# Side-chain substitutions in a minibinder against a SnoaL-like protein

The starting design is an 88-residue minibinder that rests two strands and nearby loops against a SnoaL-like domain-containing protein from Cutaneotrichosporon.

Target sequence: MSVPAHIQSFVDDFYAKSDARDKAAWVDCFTPDANLDLAGKVGKGSEGIGKVCDGVWEGLARRQHHVHGIYINPAVENDVVVLGSIDMDRKDGIEIRGVEWGGRMQLKDGKLADYKVWVLPPPAKSG

Starting binder: MIRVKITIFDAYGKELKVKRAELDSEGLNKDEKVQKILSFASKAFAELAKGYFMLRGIINFKIDGKYYRINAVYVENTTFAVAVEIKQ

Modelled complex:
Amino acid sequence: MSVPAHIQSFVDDFYAKSDARDKAAWVDCFTPDANLDLAGKVGKGSEGIGKVCDGVWEGLARRQHHVHGIYINPAVENDVVVLGSIDMDRKDGIEIRGVEWGGRMQLKDGKLADYKVWVLPPPAKSG
Amino acid sequence: MIRVKITIFDAYGKELKVKRAELDSEGLNKDEKVQKILSFASKAFAELAKGYFMLRGIINFKIDGKYYRINAVYVENTTFAVAVEIKQ
């Protein structure tokens, strides 16, 4: 049923590499000229994406993504939205749990050509 | 006729709108009926999307006596995507 196998495999592998904090393997998931936007932190190409990665992972002892859903664009092949949450442990001992995120992926030749992530802030207005 | 119900929520699950419609299905096979439903739903999301970074939705419809439910998201006022399988 019905997430294409190559999309499911890519998503599983991509977040596993991120959770392992394997920078070289994670950057290799992108095309050489890919665009990354991690909640407003923008990088282009392997070097730029690696610099964003360094900044985002700084100060973390552990991270673990939990994928809640994979959504396929019926009009555009290999255009995917992933929703999930993330748990993080900071090196200073602070534990962060259940931060919700979404990501839009455009795949090309088995790699990410474009990846944009948004984080849902905690409900700040009256609730 | 295809009877469709689209429920649209904000990113946090607050219900924003329920849209119901009957769509002409004469001469359409099952895949064409689903395509028509998804096209209609995409437009319904787009009409509401201004001011929302992400919308969530549920599309309920009936084809050949069977009921279907599709989960959907609409992001950045440009991308309509659907869950191919409903997660529990």

The binder's fifth strand pairs with the target's backbone at Ile72 and lies across target Tyr71. Nearby, binder Phe53, Met54 and Val75 gather around target Trp118, while binder Glu76 forms a salt bridge with target Lys116.

All structures and binding effects here are computer predictions, not laboratory measurements. Each mutant is built on and compared with the template, the best design so far. Substituted residues are always the binder's, and the partners they touch are the target's.

## L48Q + F80W

Phe80 rests on Pro74, while Leu48 has no lasting partner. The pair is predicted to improve binding and becomes the template. The binder shifts, and Trp80 settles among Tyr71, Ile72, Asn73, Asp79, Val80, Val81 and Arg104, hydrogen bonding to the Asp79 backbone. Filling this pocket plausibly helps, though Gln48 could contribute without touching the target.

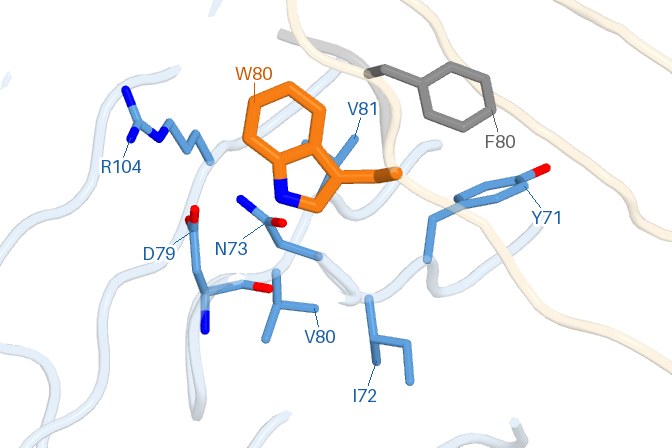
F80W near target Tyr71, Val81 and Arg104, with the old binder overlaid on the new pose: old side chain gray, new orange, target blue. The close-ups each come from a single predicted structure, whose polar contacts are dashed; some don't hold up in repeat predictions, and the text doesn't count them.

## V34W + L38V + F53L + A81I

Val34 grazes Met1, Leu38 touches Met1 and Pro74, Phe53 lies against Trp118, and Ala81 pairs with the Ile72 backbone. Together, the substitutions are predicted to impair binding severely. Trp34, Val38 and Ile81 all meet Pro74, and binder Ala83 loses its backbone bond to Met1. Crowding around the proline may be responsible.

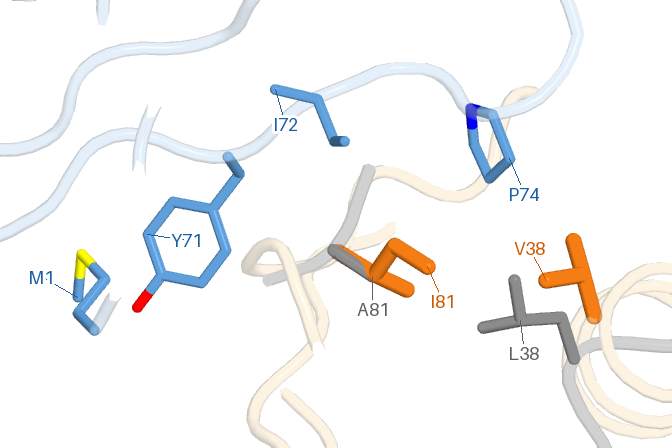
A81I and L38V with target Met1, Tyr71, Ile72 and Pro74.

## T79I + A83Q

Thr79 brushes Ile72, Asn73 and Pro74, and Ala83 makes a backbone hydrogen bond with Met1. This mutant is predicted to improve binding and takes over as template. Ile79 remains peripheral, but Gln83 adds packing and a side-chain hydrogen bond to Met1, possibly securing the end of the strand.

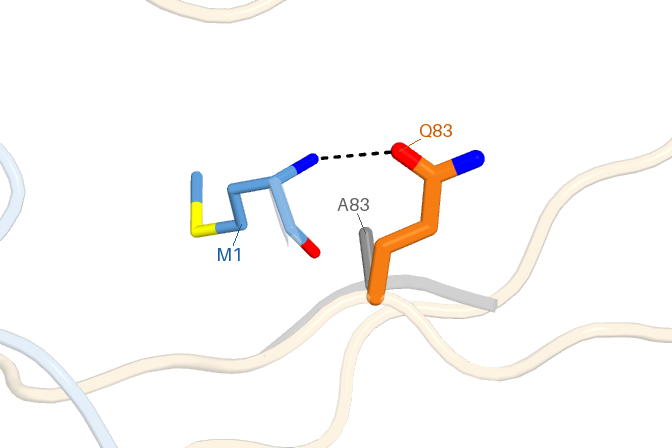
A83Q beside target Met1.

## V34I + V82T

Val34 just reaches Met1, and Val82 sits against Tyr71. The prediction is a large impairment of binding. Ile34 has no steady partner, and although Thr82 touches Ile70 and Tyr71, binder Leu38 and Gln83 lose side-chain contacts with Met1. A hydroxyl may suit this largely nonpolar spot poorly.

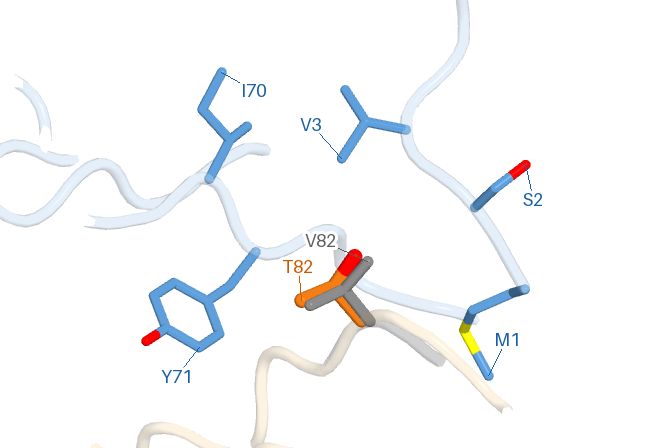
V82T with target Met1, Ser2, Val3, Ile70 and Tyr71.

## L38F + V75Y + E76W + W80R

Leu38 contacts Met1 and Pro74, Val75 meets Trp118, Glu76 bridges Arg104 and Lys116, and Trp80 fills the pocket. Replacing them is predicted to impair binding drastically, and no reliable pose emerges. Removing an acid and introducing arginine near Arg104 could be unfavorable, as could the added bulk.

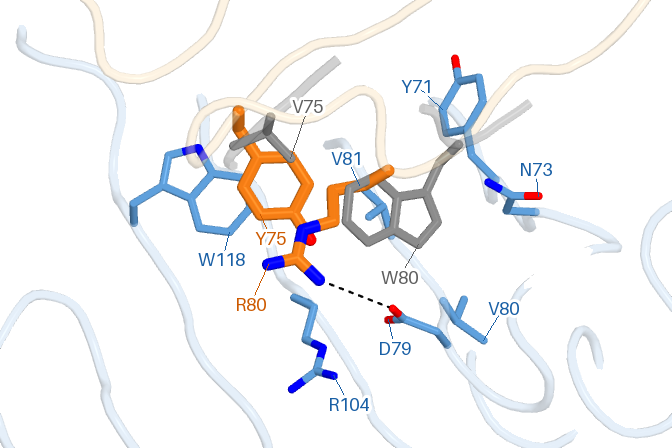
W80R and V75Y with target Tyr71, Val81, Arg104 and Trp118.

## E76K + V82N

Glu76 pairs with Arg104 and Lys116, while Val82 leans on Tyr71. These changes are predicted to impair binding. Lys76 only skims Lys116, and Asn82 trades Tyr71 packing for a hydrogen bond to the Ile70 backbone. That bond probably cannot repay the lost packing and charge pairing.

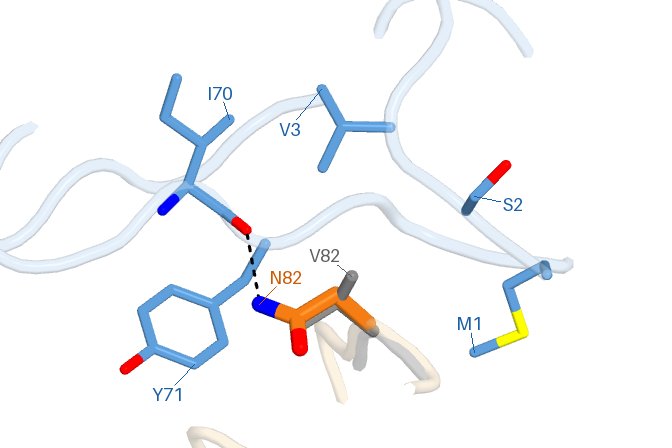
V82N near target Ile70 and Tyr71.

## F53M + I79G

Phe53 contacts Trp118, and Ile79 lightly touches Ile72, Asn73 and Pro74. Binding is predicted to be greatly impaired. Met53 still reaches Trp118, but Gly79 has no stable contact, the binder shifts, and its Glu76 parts from target Arg104. Glycine may loosen the strand, and methionine lacks a flat aromatic face.

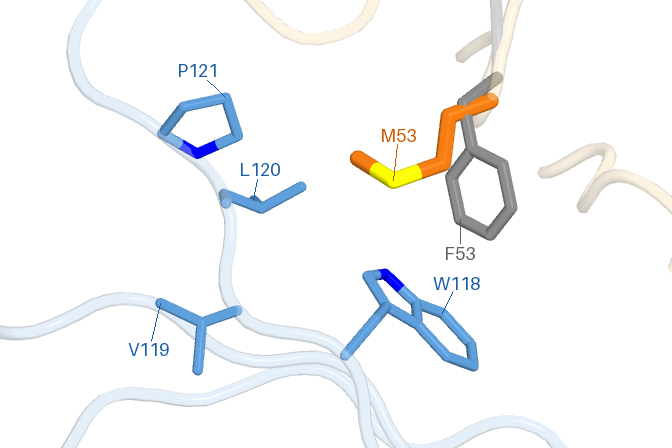
F53M beside target Trp118, Val119, Leu120 and Pro121.

## A81V + Q83M

Ala81 pairs with the Ile72 backbone, and Gln83 holds Met1. Predicted binding is essentially unchanged, so the template stays. Val81 adds packing with Met1 and Pro74, while Met83 keeps its backbone bond and packing but lacks glutamine's extra hydrogen bond. The gain and loss may cancel.

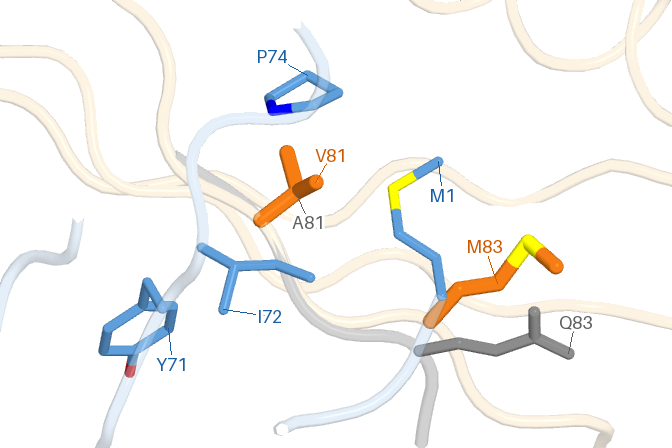
A81V and Q83M with target Met1, Tyr71, Ile72 and Pro74.

## I79T + Q83R

Ile79 sits at the fringe near Pro74, and Gln83 is anchored to Met1. This combination is predicted to impair binding sharply. Thr79 now touches Arg104, Arg83 leaves Met1 for Tyr71, and binder Glu76 loses its bridge to target Arg104. Releasing the target's N-terminus is a likely cost.

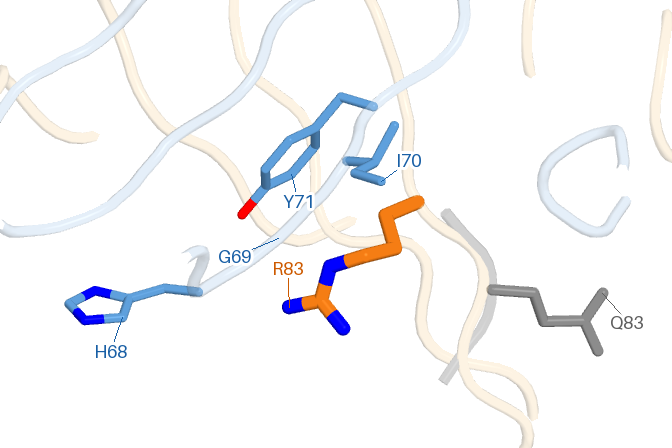
Q83R near target His68, Gly69, Ile70 and Tyr71, with the old binder overlaid on the new pose.

## Q35I + V82K

Gln35 grazes Pro74, and Val82 rests on Tyr71. The mutant is predicted to impair binding. Ile35 makes no lasting contact and Lys82 still touches Tyr71, so the contacts explain little. Lysine may support the strand less well than a branched hydrophobic residue.

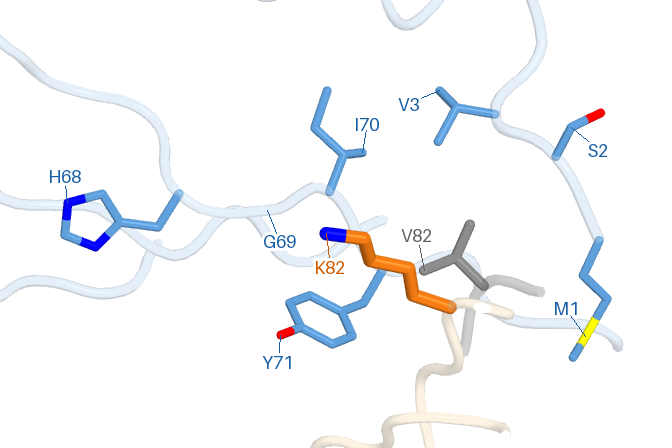
V82K near target Val3, Ile70 and Tyr71.

## Y12I + F53W + V73F + Q83F

Tyr12 touches Leu120 and Pro123 and hydrogen bonds to the Pro121 backbone. Phe53 meets Trp118, Val73 lies against Tyr71 and Leu83, and Gln83 holds Met1. The set is predicted to impair binding heavily, leaving no dependable placement. The larger rings may overfill the interface, but no single substitution can be blamed.

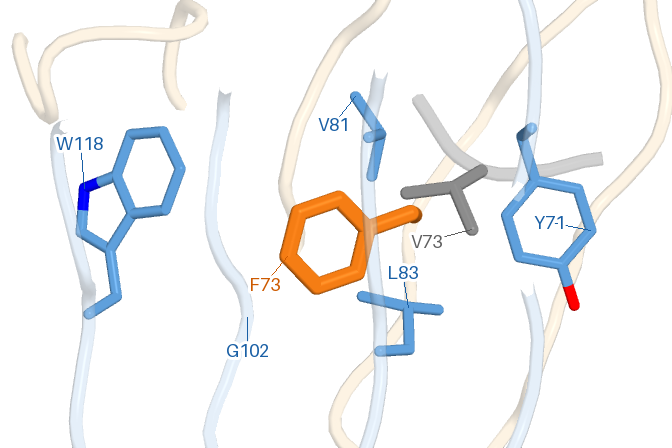
V73F among target Tyr71, Val81, Leu83, Gly102 and Trp118.

## F53L + V82A

Phe53 and Val82 cover Trp118 and Tyr71, respectively. Shrinking them is predicted to impair binding substantially. Each keeps its partner, but binder Gln83 loses its side-chain grip on target Met1. Smaller side chains presumably cover the target's rings less fully.

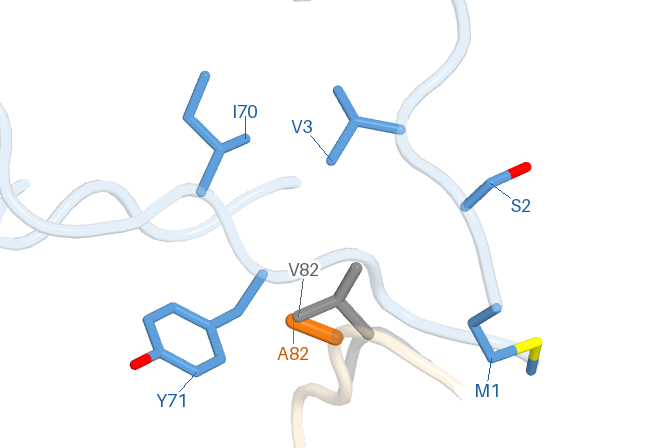
V82A near target Met1, Ile70 and Tyr71.

## E76D + A81I

Glu76 spans Arg104 and Lys116, and Ala81 bonds to the Ile72 backbone. A major impairment of binding is predicted. The shorter Asp76 reaches only Lys116, while Ile81 presses on Pro74 and loses the backbone bond. Valine was tolerated at 81, so isoleucine may be just too large.

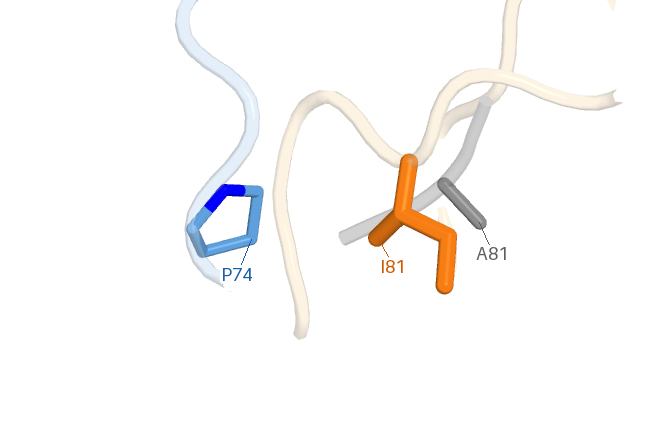
A81I beside target Pro74, with the old binder overlaid on the new pose.

## A11K + A72I

Ala11 sits against Leu120, and Ala72 hardly reaches Tyr71. These substitutions are predicted to impair binding. Ile72 in the binder stays marginal, while Lys11 only brushes target Leu120 and binder Tyr12 moves from Leu120 to Pro121. A disturbed loop fit may account for the decline.

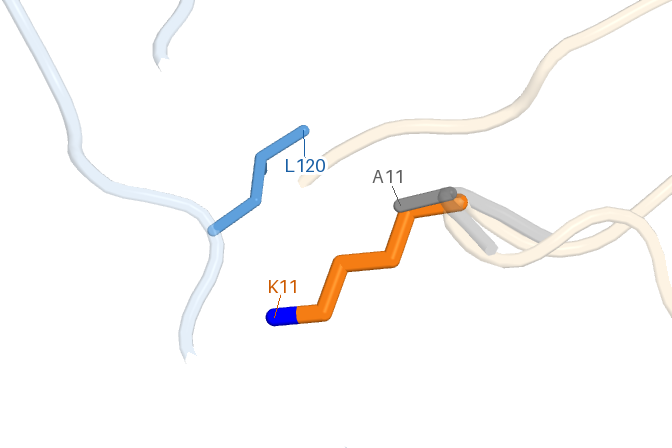
A11K beside target Leu120.

## L38V + V82I

Leu38 lies against Met1 and Pro74, and Val82 against Tyr71. Predicted binding holds about level, and the template is retained. Val38 draws back from its partners and binder Glu76 loses target Arg104, but Ile82 extends to Ser2 and Val3. That extra packing may offset the losses.

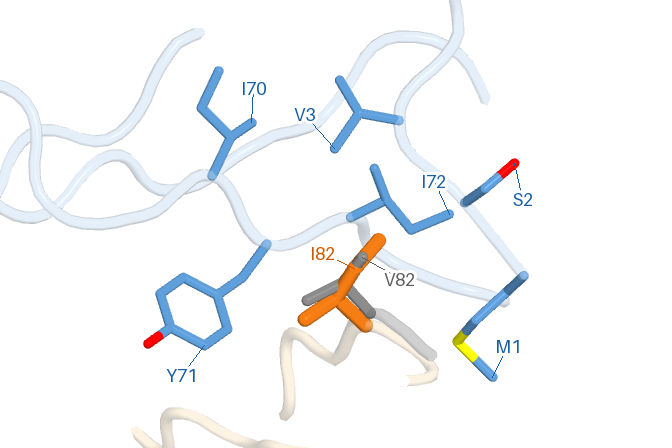
V82I with target Ser2, Val3 and Tyr71.

## N29S + S39A + Y67N + W80F

Asn29, Ser39 and Tyr67 have no steady partners, whereas Trp80 occupies the pocket and bonds to the Asp79 backbone. The mutant is predicted to improve binding and becomes the template. Phe80 keeps the pocket packing without that hydrogen bond, and binder Ile79 settles onto target Pro74. The smaller ring may fit better, or the other substitutions, still out of contact, may help the fold.

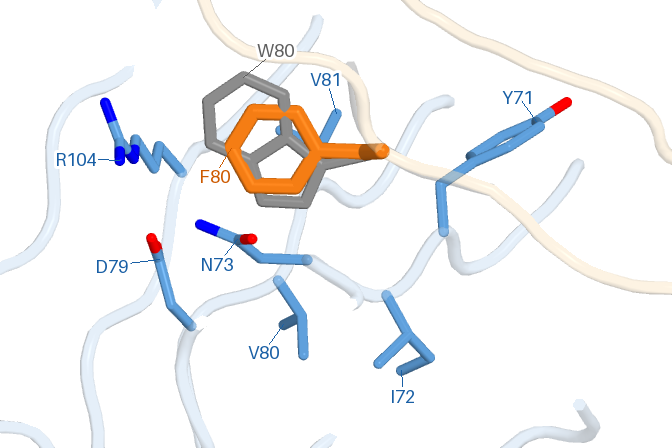
W80F among target Tyr71, Ile72, Asn73, Asp79, Val80, Val81 and Arg104.

## F53I + E76D + F80N + Q83F

Phe53 contacts Trp118, Glu76 bridges Arg104 and Lys116, Phe80 fills the pocket, and Gln83 holds Met1. Changing them is predicted to impair binding profoundly. Ile53 keeps Trp118, but Asp76 misses Arg104 and Phe83 lacks glutamine's side-chain hydrogen bond. Asn80 bonds to the Tyr71 and Asp79 backbones yet fills less of the pocket, probably a poor exchange.

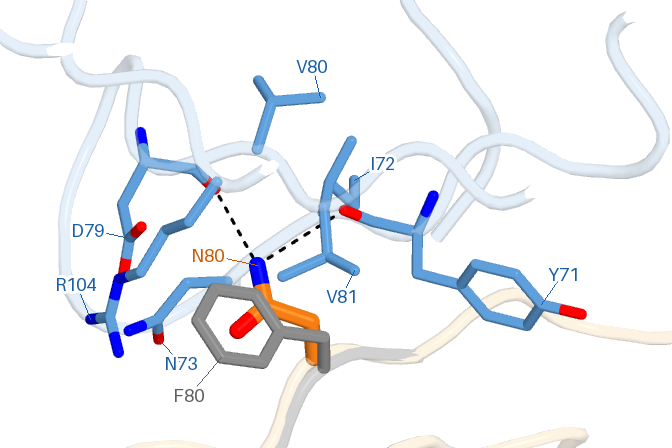
F80N near target Tyr71, Asp79, Val81 and Arg104.

## A11E + A72V

Ala11 touches Leu120, and Ala72 skims Tyr71. No real change in binding is predicted, so neither substitution is kept. Glu11 and Val72 preserve those contacts, suggesting that these edge positions accept some longer side chains.

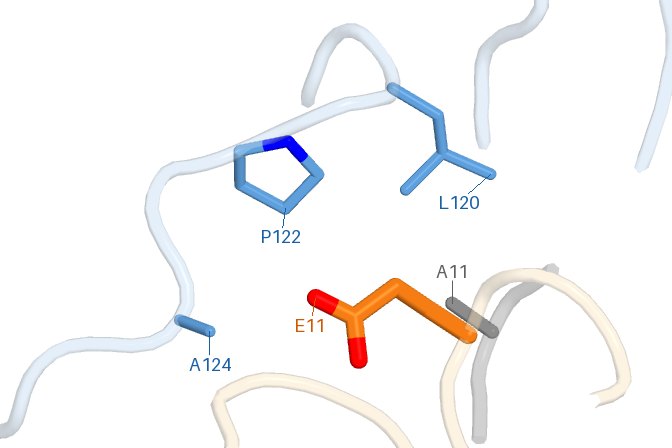
A11E with target Leu120, Pro122 and Ala124.

## Y12F + Q35R

Tyr12 bonds to the Pro121 backbone and touches Pro123, while Gln35 brushes Pro74. The pair leaves predicted binding much as it was, and the template stands. Arg35 finds no regular partner. Phe12 gives up the hydrogen bond but packs against Leu120 and Pro121, which may compensate.

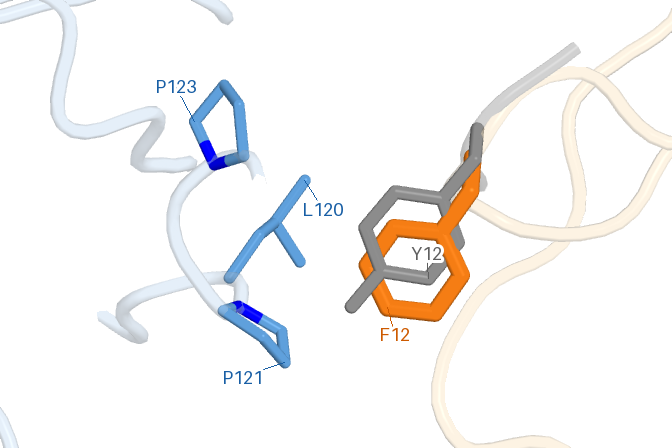
Y12F with target Leu120, Pro121 and Pro123.

## The final design

The best design carries N29S + S39A + L48Q + Y67N + T79I + A83Q. Its interface is confidently modelled, and it is predicted to bind far better than the start. Position 80 is phenylalanine again, but now sits in the pocket instead of on target Pro74.

Final binder: MIRVKITIFDAYGKELKVKRAELDSEGLSKDEKVQKILAFASKAFAEQAKGYFMLRGIINFKIDGKNYRINAVYVENTIFAVQVEIKQ

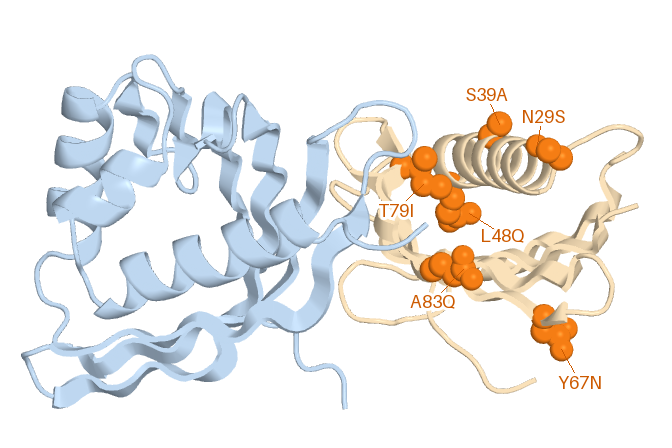
The final complex, with the target pale blue, the binder pale orange and side chains that differ from the start as orange spheres.

## What this target wants

The predictions favor a binder strand paired with target Ile72 and an aromatic ring at binder position 80, in the pocket lined by target Tyr71, Val81 and Arg104. Along that strand, they favor alanine or valine at 81, valine or isoleucine at 82 against target Tyr71, and glutamine or methionine at 83 against target Met1. Isoleucine at 79 adds contact with target Pro74.

Beyond the strand, they favor binder Glu76, long enough to reach target Arg104 and Lys116, and binder Phe53 against target Trp118. Binder Leu38, Met54, Val73 and Val75 supply further hydrophobic packing, while position 12 accepts tyrosine or phenylalanine.

Every mutant changes several residues, so individual effects remain inferences. Still, the predictions argue against replacing binder Phe53 or Glu76, putting polar residues at 80 or 82, trimming 82 to alanine, using isoleucine at 81, or adding several bulky rings at once.